Tuning a minibinder against a Bacillota helix-turn-helix protein

The target was a helix-turn-helix domain protein from Bacillota, possibly one domain of a longer chain. The binding site was a mostly helical surface with a short loop, mixing hydrophobic patches with positive charges.

Target sequence: MRINKLKLEMAMANMSMSYLELSRVSTVTQTTLARLKRGVQNPRTETVGKIAKALEVNVSDIIEGVYEARKEG

Starting binder, 91 residues: HHLLNEEGLSEEERELLDEIRYLMAFIYENVAHEMGYSVGPLSQEEINQLVEIYFRAKDELEAQGKFDPDSMEFQRLVEKLLEEYIAEENQ

Co-folded model of the target and the binder:
Amino acid sequence: MRINKLKLEMAMANMSMSYLELSRVSTVTQTTLARLKRGVQNPRTETVGKIAKALEVNVSDIIEGVYEARKEG
Amino acid sequence: HHLLNEEGLSEEERELLDEIRYLMAFIYENVAHEMGYSVGPLSQEEINQLVEIYFRAKDELEAQGKFDPDSMEFQRLVEKLLEEYIAEENQ
Repeated sequence: MRINKLKLEMAMANMSMSYLELSRVSTVTQTTLARLKRGVQNPRTETVGKIAKALEVNVSDIIEGVYEARKEG
Repeated sequence: HHLLNEEGLSEEERELLDEIRYLMAFIYENVAHEMGYSVGPLSQEEINQLVEIYFRAKDELEAQGKFDPDSMEFQRLVEKLLEEYIAEENQ
């Protein structure tokens, strides 16, 4: 399960929330957020849940779908 | 910290340094924006200063026996040191 950068940032924009604020509200470090945005780490389900909860969206609204993963190839 | 000197680094050490550079630039930009500053492209010298801040934070927590790079405690210390750096930078 991978977080999609654009979907994440759109959800953040809807909440007017910076990465620093997201880190504080979600209790996910900026270190982890930076890695997730860059796609170098597969997050734990709990981590994705904390981010989605902080942004008041569903997990499906911020994760990368099958088509998006295929485009990286 | 020998990672501050790029000469003679192994591939693994170079990859670690690049990760620290990316991370510190990411956190720096977010902290600067919270403080009301715009961030342009960082020079190599600015990036080196950020990497030094990473290791200062690491050394401080190691002295307390509790360094964990994935902890909020480490992140808050890094943020604090970056706020001080940014305030001086924009003096």

The binder's first helix lay along the target's Y19, L20, Q30, T31 and A34, with acidic side chains reaching the target's R24, R35 and R38. A binder loop and the third helix added further contacts. Every structure and every change in binding described here was computed, not measured. Each design mutated the reference, meaning the best binder up to that point.

The first design changed L to F at position 23 and M to Y at position 72. L23 had rested on the target's T31, and M72 on the target's T29. Once these mutations were introduced, the binder was predicted to bind far more weakly. It could not be placed reliably on the target. Rigid rings may fit poorly against these threonines, though either mutation could have been responsible.

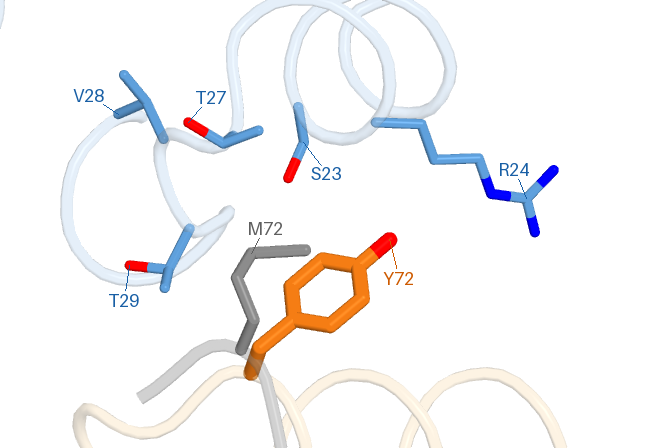
M to Y at position 72 near the target's T27, V28 and T29, with the old side chain gray, the new one orange and target residues blue. Only one of the repeated predictions is pictured each time, with dashes for its possible hydrogen bonds; a bond that most other predictions lack is treated as absent in the text.

Next came Y to M at position 22 and N to R at position 30. Y22 had lain against the target's A34 and R38 and hydrogen-bonded to that alanine's backbone, while N30 hydrogen-bonded to the target's Q30. Predicted engagement was greatly reduced relative to the reference. No dependable complex emerged. Losing a flat ring could have hurt, as could bringing a long cation to an arginine-rich surface.

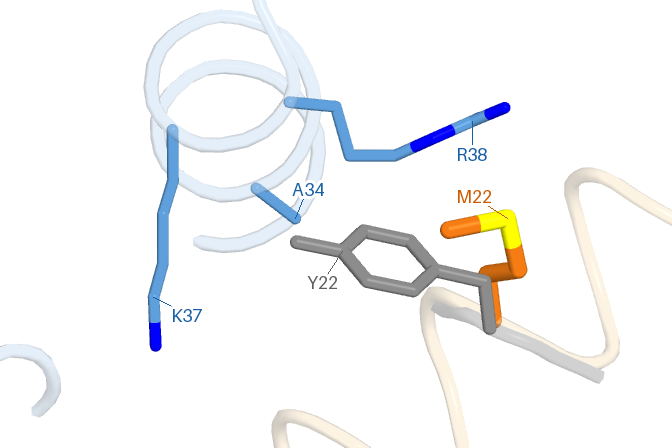
Y to M at position 22, beside the target's A34, K37 and R38.

Another design paired N to K at position 30 with E to L at position 34. N30 had its hydrogen bond to the target's Q30, and E34 touched the target's L20 and formed a salt bridge with its R24. In the model, the pair severely impaired binding. The binder's placement was uncertain. Both mutations made it more positive, which plausibly suited this basic site badly.

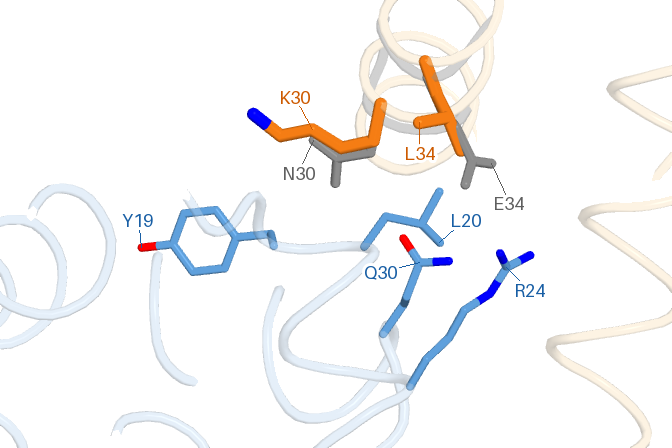
N to K at position 30 and E to L at position 34, with the target's Y19, L20, R24 and Q30.

N to D at position 48, in the second helix, was combined with V to A at position 78, in the third. Neither original residue had steady contact with the target. Under these mutations, predicted affinity went up, and this design became the reference. The new residues made no steady contact either. Elsewhere, the backbone of binder P69 gained a hydrogen bond to the target's T31, and binder E79 left the target's L20. A small shift in seating is possible, but the contacts did not reveal a cause.

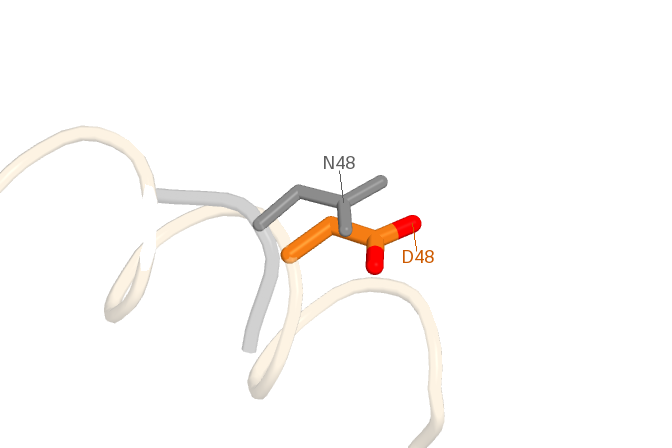
N to D at position 48, with no target residue near enough to draw.

The following design changed Y to F at position 22 and E to R at position 83. Y22 now simply lay against the target's A34 and R38, and E83 had no steady partner. With both introduced, the binder was predicted to be tighter, and both were carried forward. F22 kept those contacts and added the target's K37. R83 sat near the like-charged target R24, and binder E79 lost a salt bridge to that arginine. Since these looked unfavorable, the ring's broader contact was the likelier benefit, though it was not tested alone.

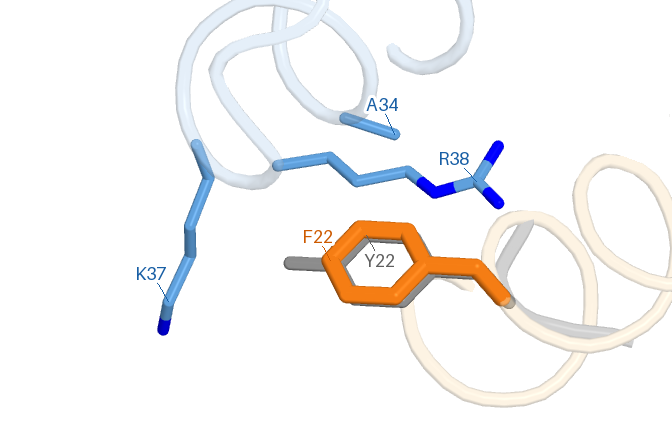
Y to F at position 22, beside the target's A34, K37 and R38.

L to E at position 16 came with Q to S at position 75. L16 had no steady target contact, whereas Q75 hydrogen-bonded to the target's S23 and to the backbone of its Q30, which it also leaned on. Computed engagement improved, making this the new reference. E16 found no steady partner, and S75 kept only the Q30 interactions. Binder R76 took up bonding to the target's S23 and binder E79 regained the target's L20, while binder F26 and N30 loosened from the target's Q30. Serine may have served the backbone with less crowding, or the added negative charge may have helped.

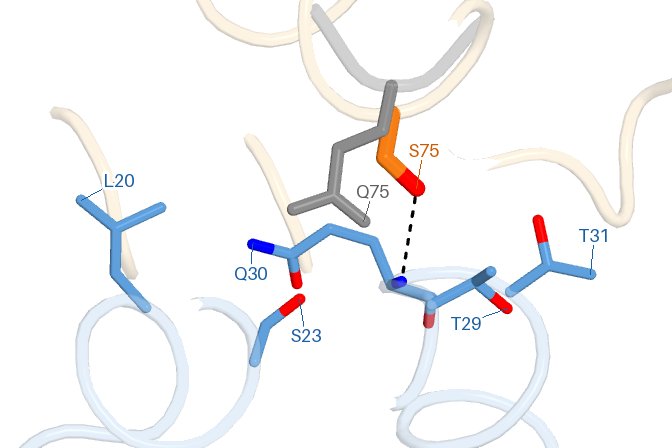
Q to S at position 75, among the target's S23, T29, Q30 and T31.

Then came F to M at position 22 and D to N at position 70. F22 had covered the target's A34, K37 and R38, and D70 formed a salt bridge with the target's R35. Modeled together, they appeared to impair binding greatly. Of those partners, M22 kept only R38, and N70 offered R35 just a hydrogen bond. A salt bridge from binder E15 to the target's R38 also vanished. Contacts gained with the target's Q30 and R24 apparently could not replace the ring and charge pairs.

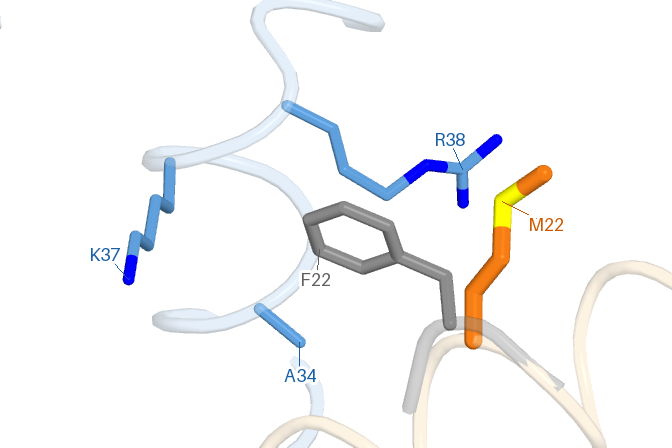
F to M at position 22, near the target's A34, K37 and R38.

L to Q at position 23 was tried with N to L at position 30. L23 had rested on the target's T31, and N30 only grazed the target's Y19, L20 and Q30. Under this pair, predicted affinity fell sharply. Yet Q23 hydrogen-bonded to the target's T31 and reached its A34, and L30 settled against the target's Y19 and L20. Binder R76 lost its bond to the target's S23, but the contacts hardly explained so large a drop. Burying a polar glutamine may have been costly.

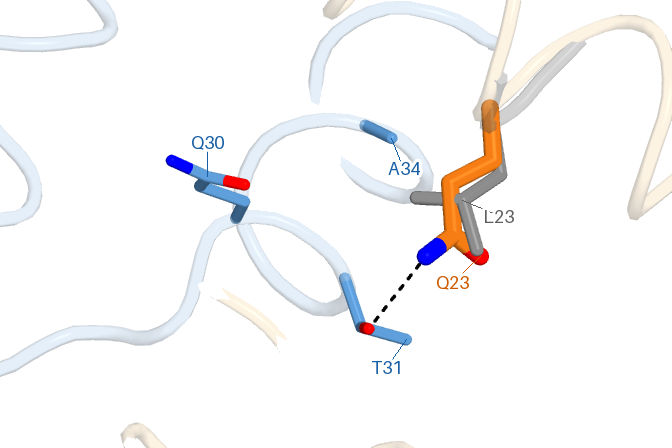
L to Q at position 23, with the target's Q30, T31 and A34.

The next design made F to Y at position 22 and N to A at position 30. F22 had spanned the target's A34, K37 and R38, and N30 lightly brushed the target's Y19, L20 and Q30. Once both were in place, the binder was predicted to be weaker. Y22 lost the target's K37, A30 only skimmed the target's L20, and the bridge from binder E15 to the target's R38 disappeared. Either mutation might have accounted for the thinner interface.

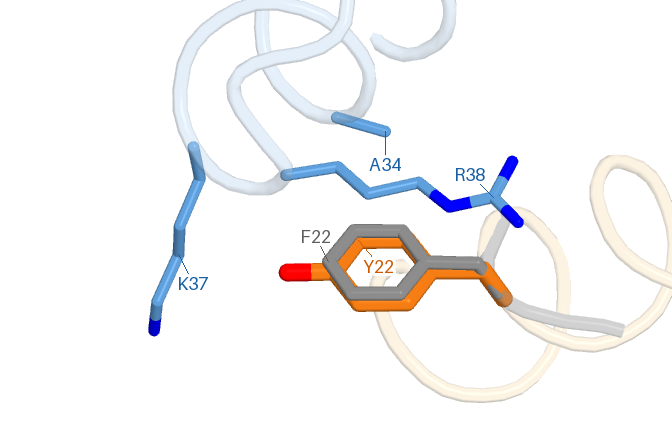
F to Y at position 22, against the target's A34, K37 and R38.

N to A at position 30 was also made alone, removing the amide that grazed the target's Y19, L20 and Q30. Predicted engagement was lower than for the reference. A30 sat against the target's L20 only. This mutation thus carried its own cost, perhaps because a methyl group neither filled the space nor offered a polar partner.

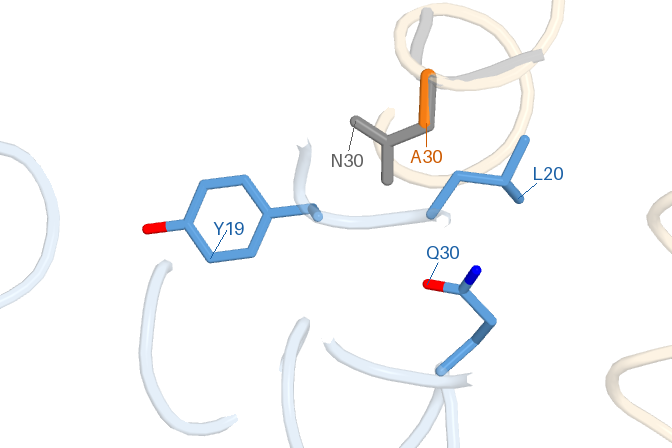
N to A at position 30, near the target's Y19, L20 and Q30.

E to D at position 19 accompanied F to L at position 26. E19 had formed a salt bridge with the target's R35, and F26 nestled among the target's Y19, L33, A34 and K37. The modeled pair appeared to damage binding heavily. No trustworthy arrangement was found. Both side chains became smaller, so the acid may have fallen short, or the leucine may have underfilled its patch.

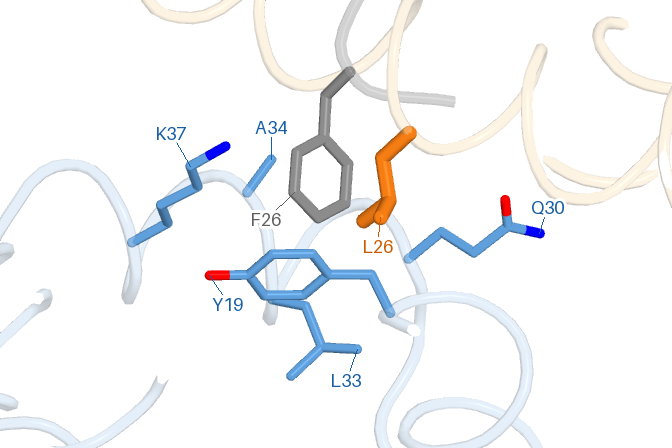
F to L at position 26, among the target's Y19, L33, A34 and K37.

A single mutation followed, E to V at position 79. E79 had touched the target's L20 and Q30 and hydrogen-bonded to the latter. Under this mutation, predicted affinity rose, and valine entered the reference. V79 made only glancing contact with the target's L20, R24 and Q30. Binder N30 settled onto the target's L20, while binder R76 lost its bond to the target's S23. Removing a partly buried charge may have been worth more than the lost hydrogen bonds.

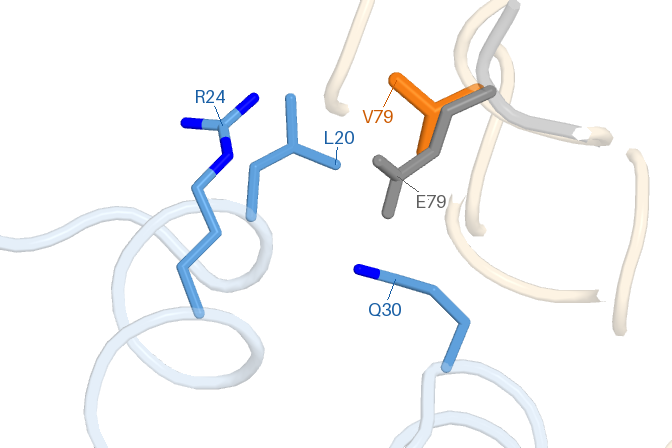
E to V at position 79, with the target's L20, R24 and Q30.

F to L at position 26 was then paired with E to Q at position 89. F26 had contacted the target's Y19, L33, A34 and K37, while E89 had no steady partner. With these introduced, the binder was predicted to be much weaker. L26 missed the target's L33, and binder V31 left the target's L20, although binder L23 gained the target's A34. Because Q89 also lacked steady contact, the missing ring was the likelier cause.

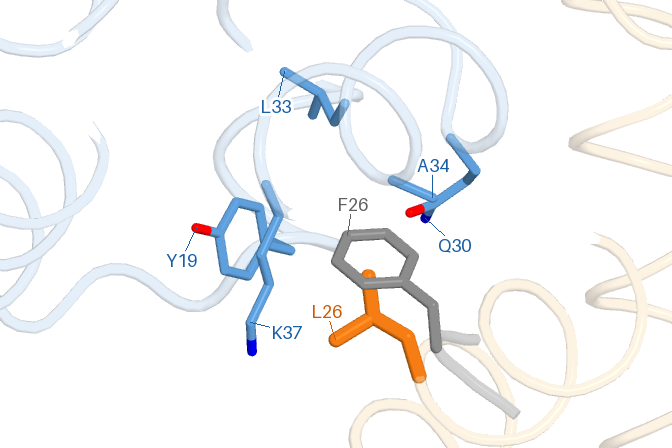
F to L at position 26, facing the target's Y19, L33, A34 and K37.

E to R at position 19 reversed the charge that had paired with the target's R35. Computed engagement was reduced. R19 lost the bridge and merely brushed the target's R38. With no accompanying mutation, this suggested that the neighboring arginines favored an acid here.

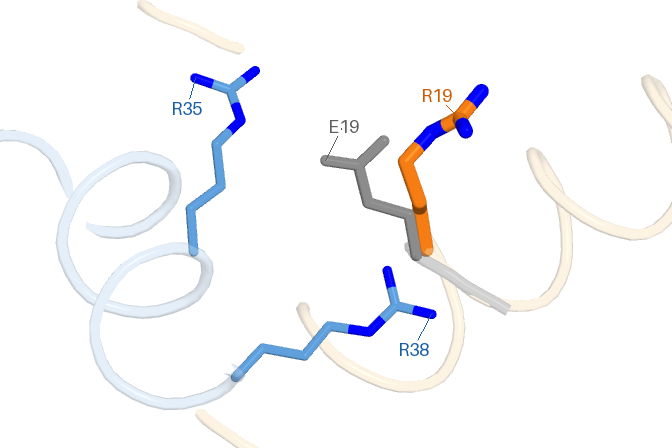
E to R at position 19, near the target's R35 and R38.

E to G at position 15 was joined by F to N at position 26. E15 had bridged to the target's R38, and F26 filled the patch formed by the target's Y19, L33, A34 and K37. In the model, binding suffered greatly. G15 made no steady contact, N26 retained only the target's A34, and binder F22 lost the target's K37. New contacts with the target's S18, Q30 and T31 apparently did not compensate. Glycine may also have destabilized the helix.

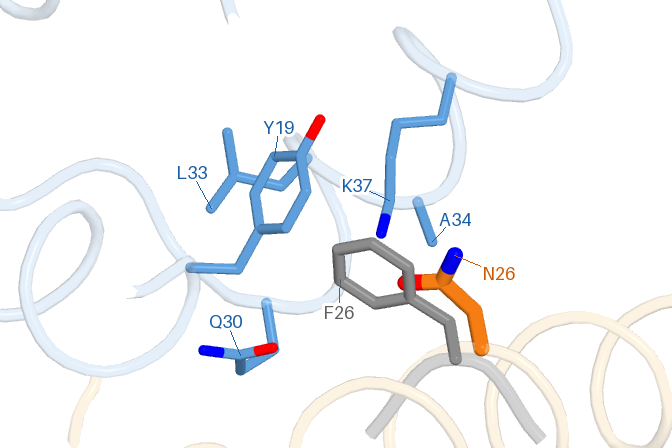
F to N at position 26, among the target's Y19, L33, A34 and K37.

F to Y at position 22 was combined with S to T at position 75. F22 had lain across the target's A34, K37 and R38, and S75 touched the target's Q30 and bonded to its backbone. Under these mutations, predicted affinity went down. T75 kept serine's interactions, and other binder residues gained contacts with the target's Q30 and T31, but Y22 again missed the target's K37. That recurring loss pointed toward tyrosine, without clearing threonine.

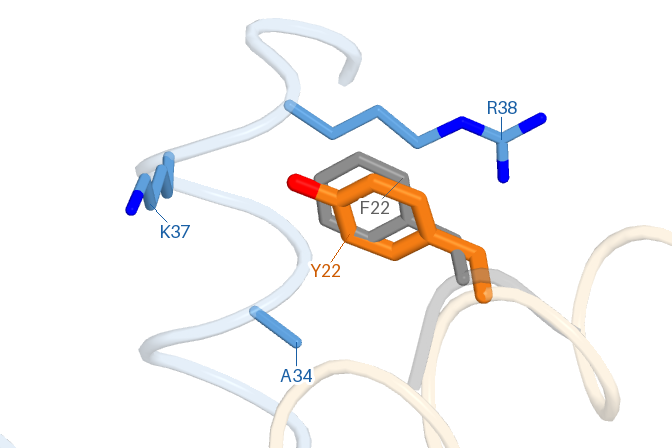
F to Y at position 22, alongside the target's A34, K37 and R38.

The best design overall was the reference established by E to V at position 79. It also carried E16, F22, D48, S75, A78 and R83. It was predicted to bind far better than the starting binder, with a confidently modeled interface.

Final binder: HHLLNEEGLSEEEREELDEIRFLMAFIYENVAHEMGYSVGPLSQEEIDQLVEIYFRAKDELEAQGKFDPDSMEFSRLAVKLLREYIAEENQ

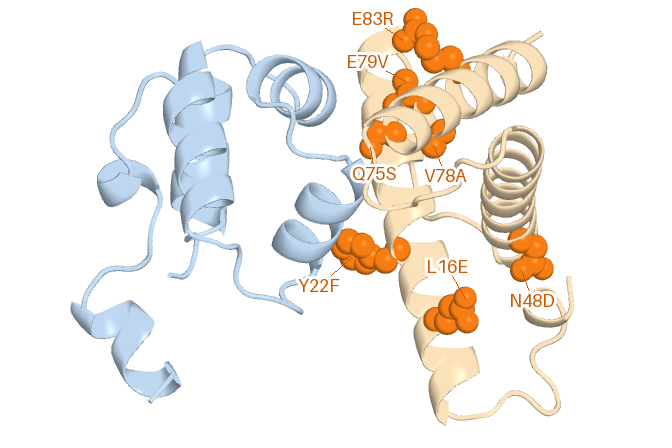
The whole final complex, with the target pale blue, the binder pale orange and side chains that differ from the start as orange spheres.

The predictions favored a hydrophobic center on the binder's first helix, with phenylalanine at position 22 over the target's A34, K37 and R38, and another at position 26 against its Y19, L33, A34 and K37. Around these, they favored acids at binder positions 15, 19, 34 and 70, facing the target's R38, R35, R24 and R35 respectively. Among these positions, only 19 was tested alone. Asparagine was preferred at position 30, beside the target's Y19 and L20. On the third helix, the favored design had a small serine at position 75 bonding to the target's Q30 backbone and an uncharged valine at position 79.

The predictions argued against shrinking either ring, restoring tyrosine at position 22, or neutralizing or reversing the acids in those salt bridges. Designs that replaced binder L23, N30 or M72 also fared worse, though mostly with a second mutation present. Extra contacts alone did not guarantee better predicted binding.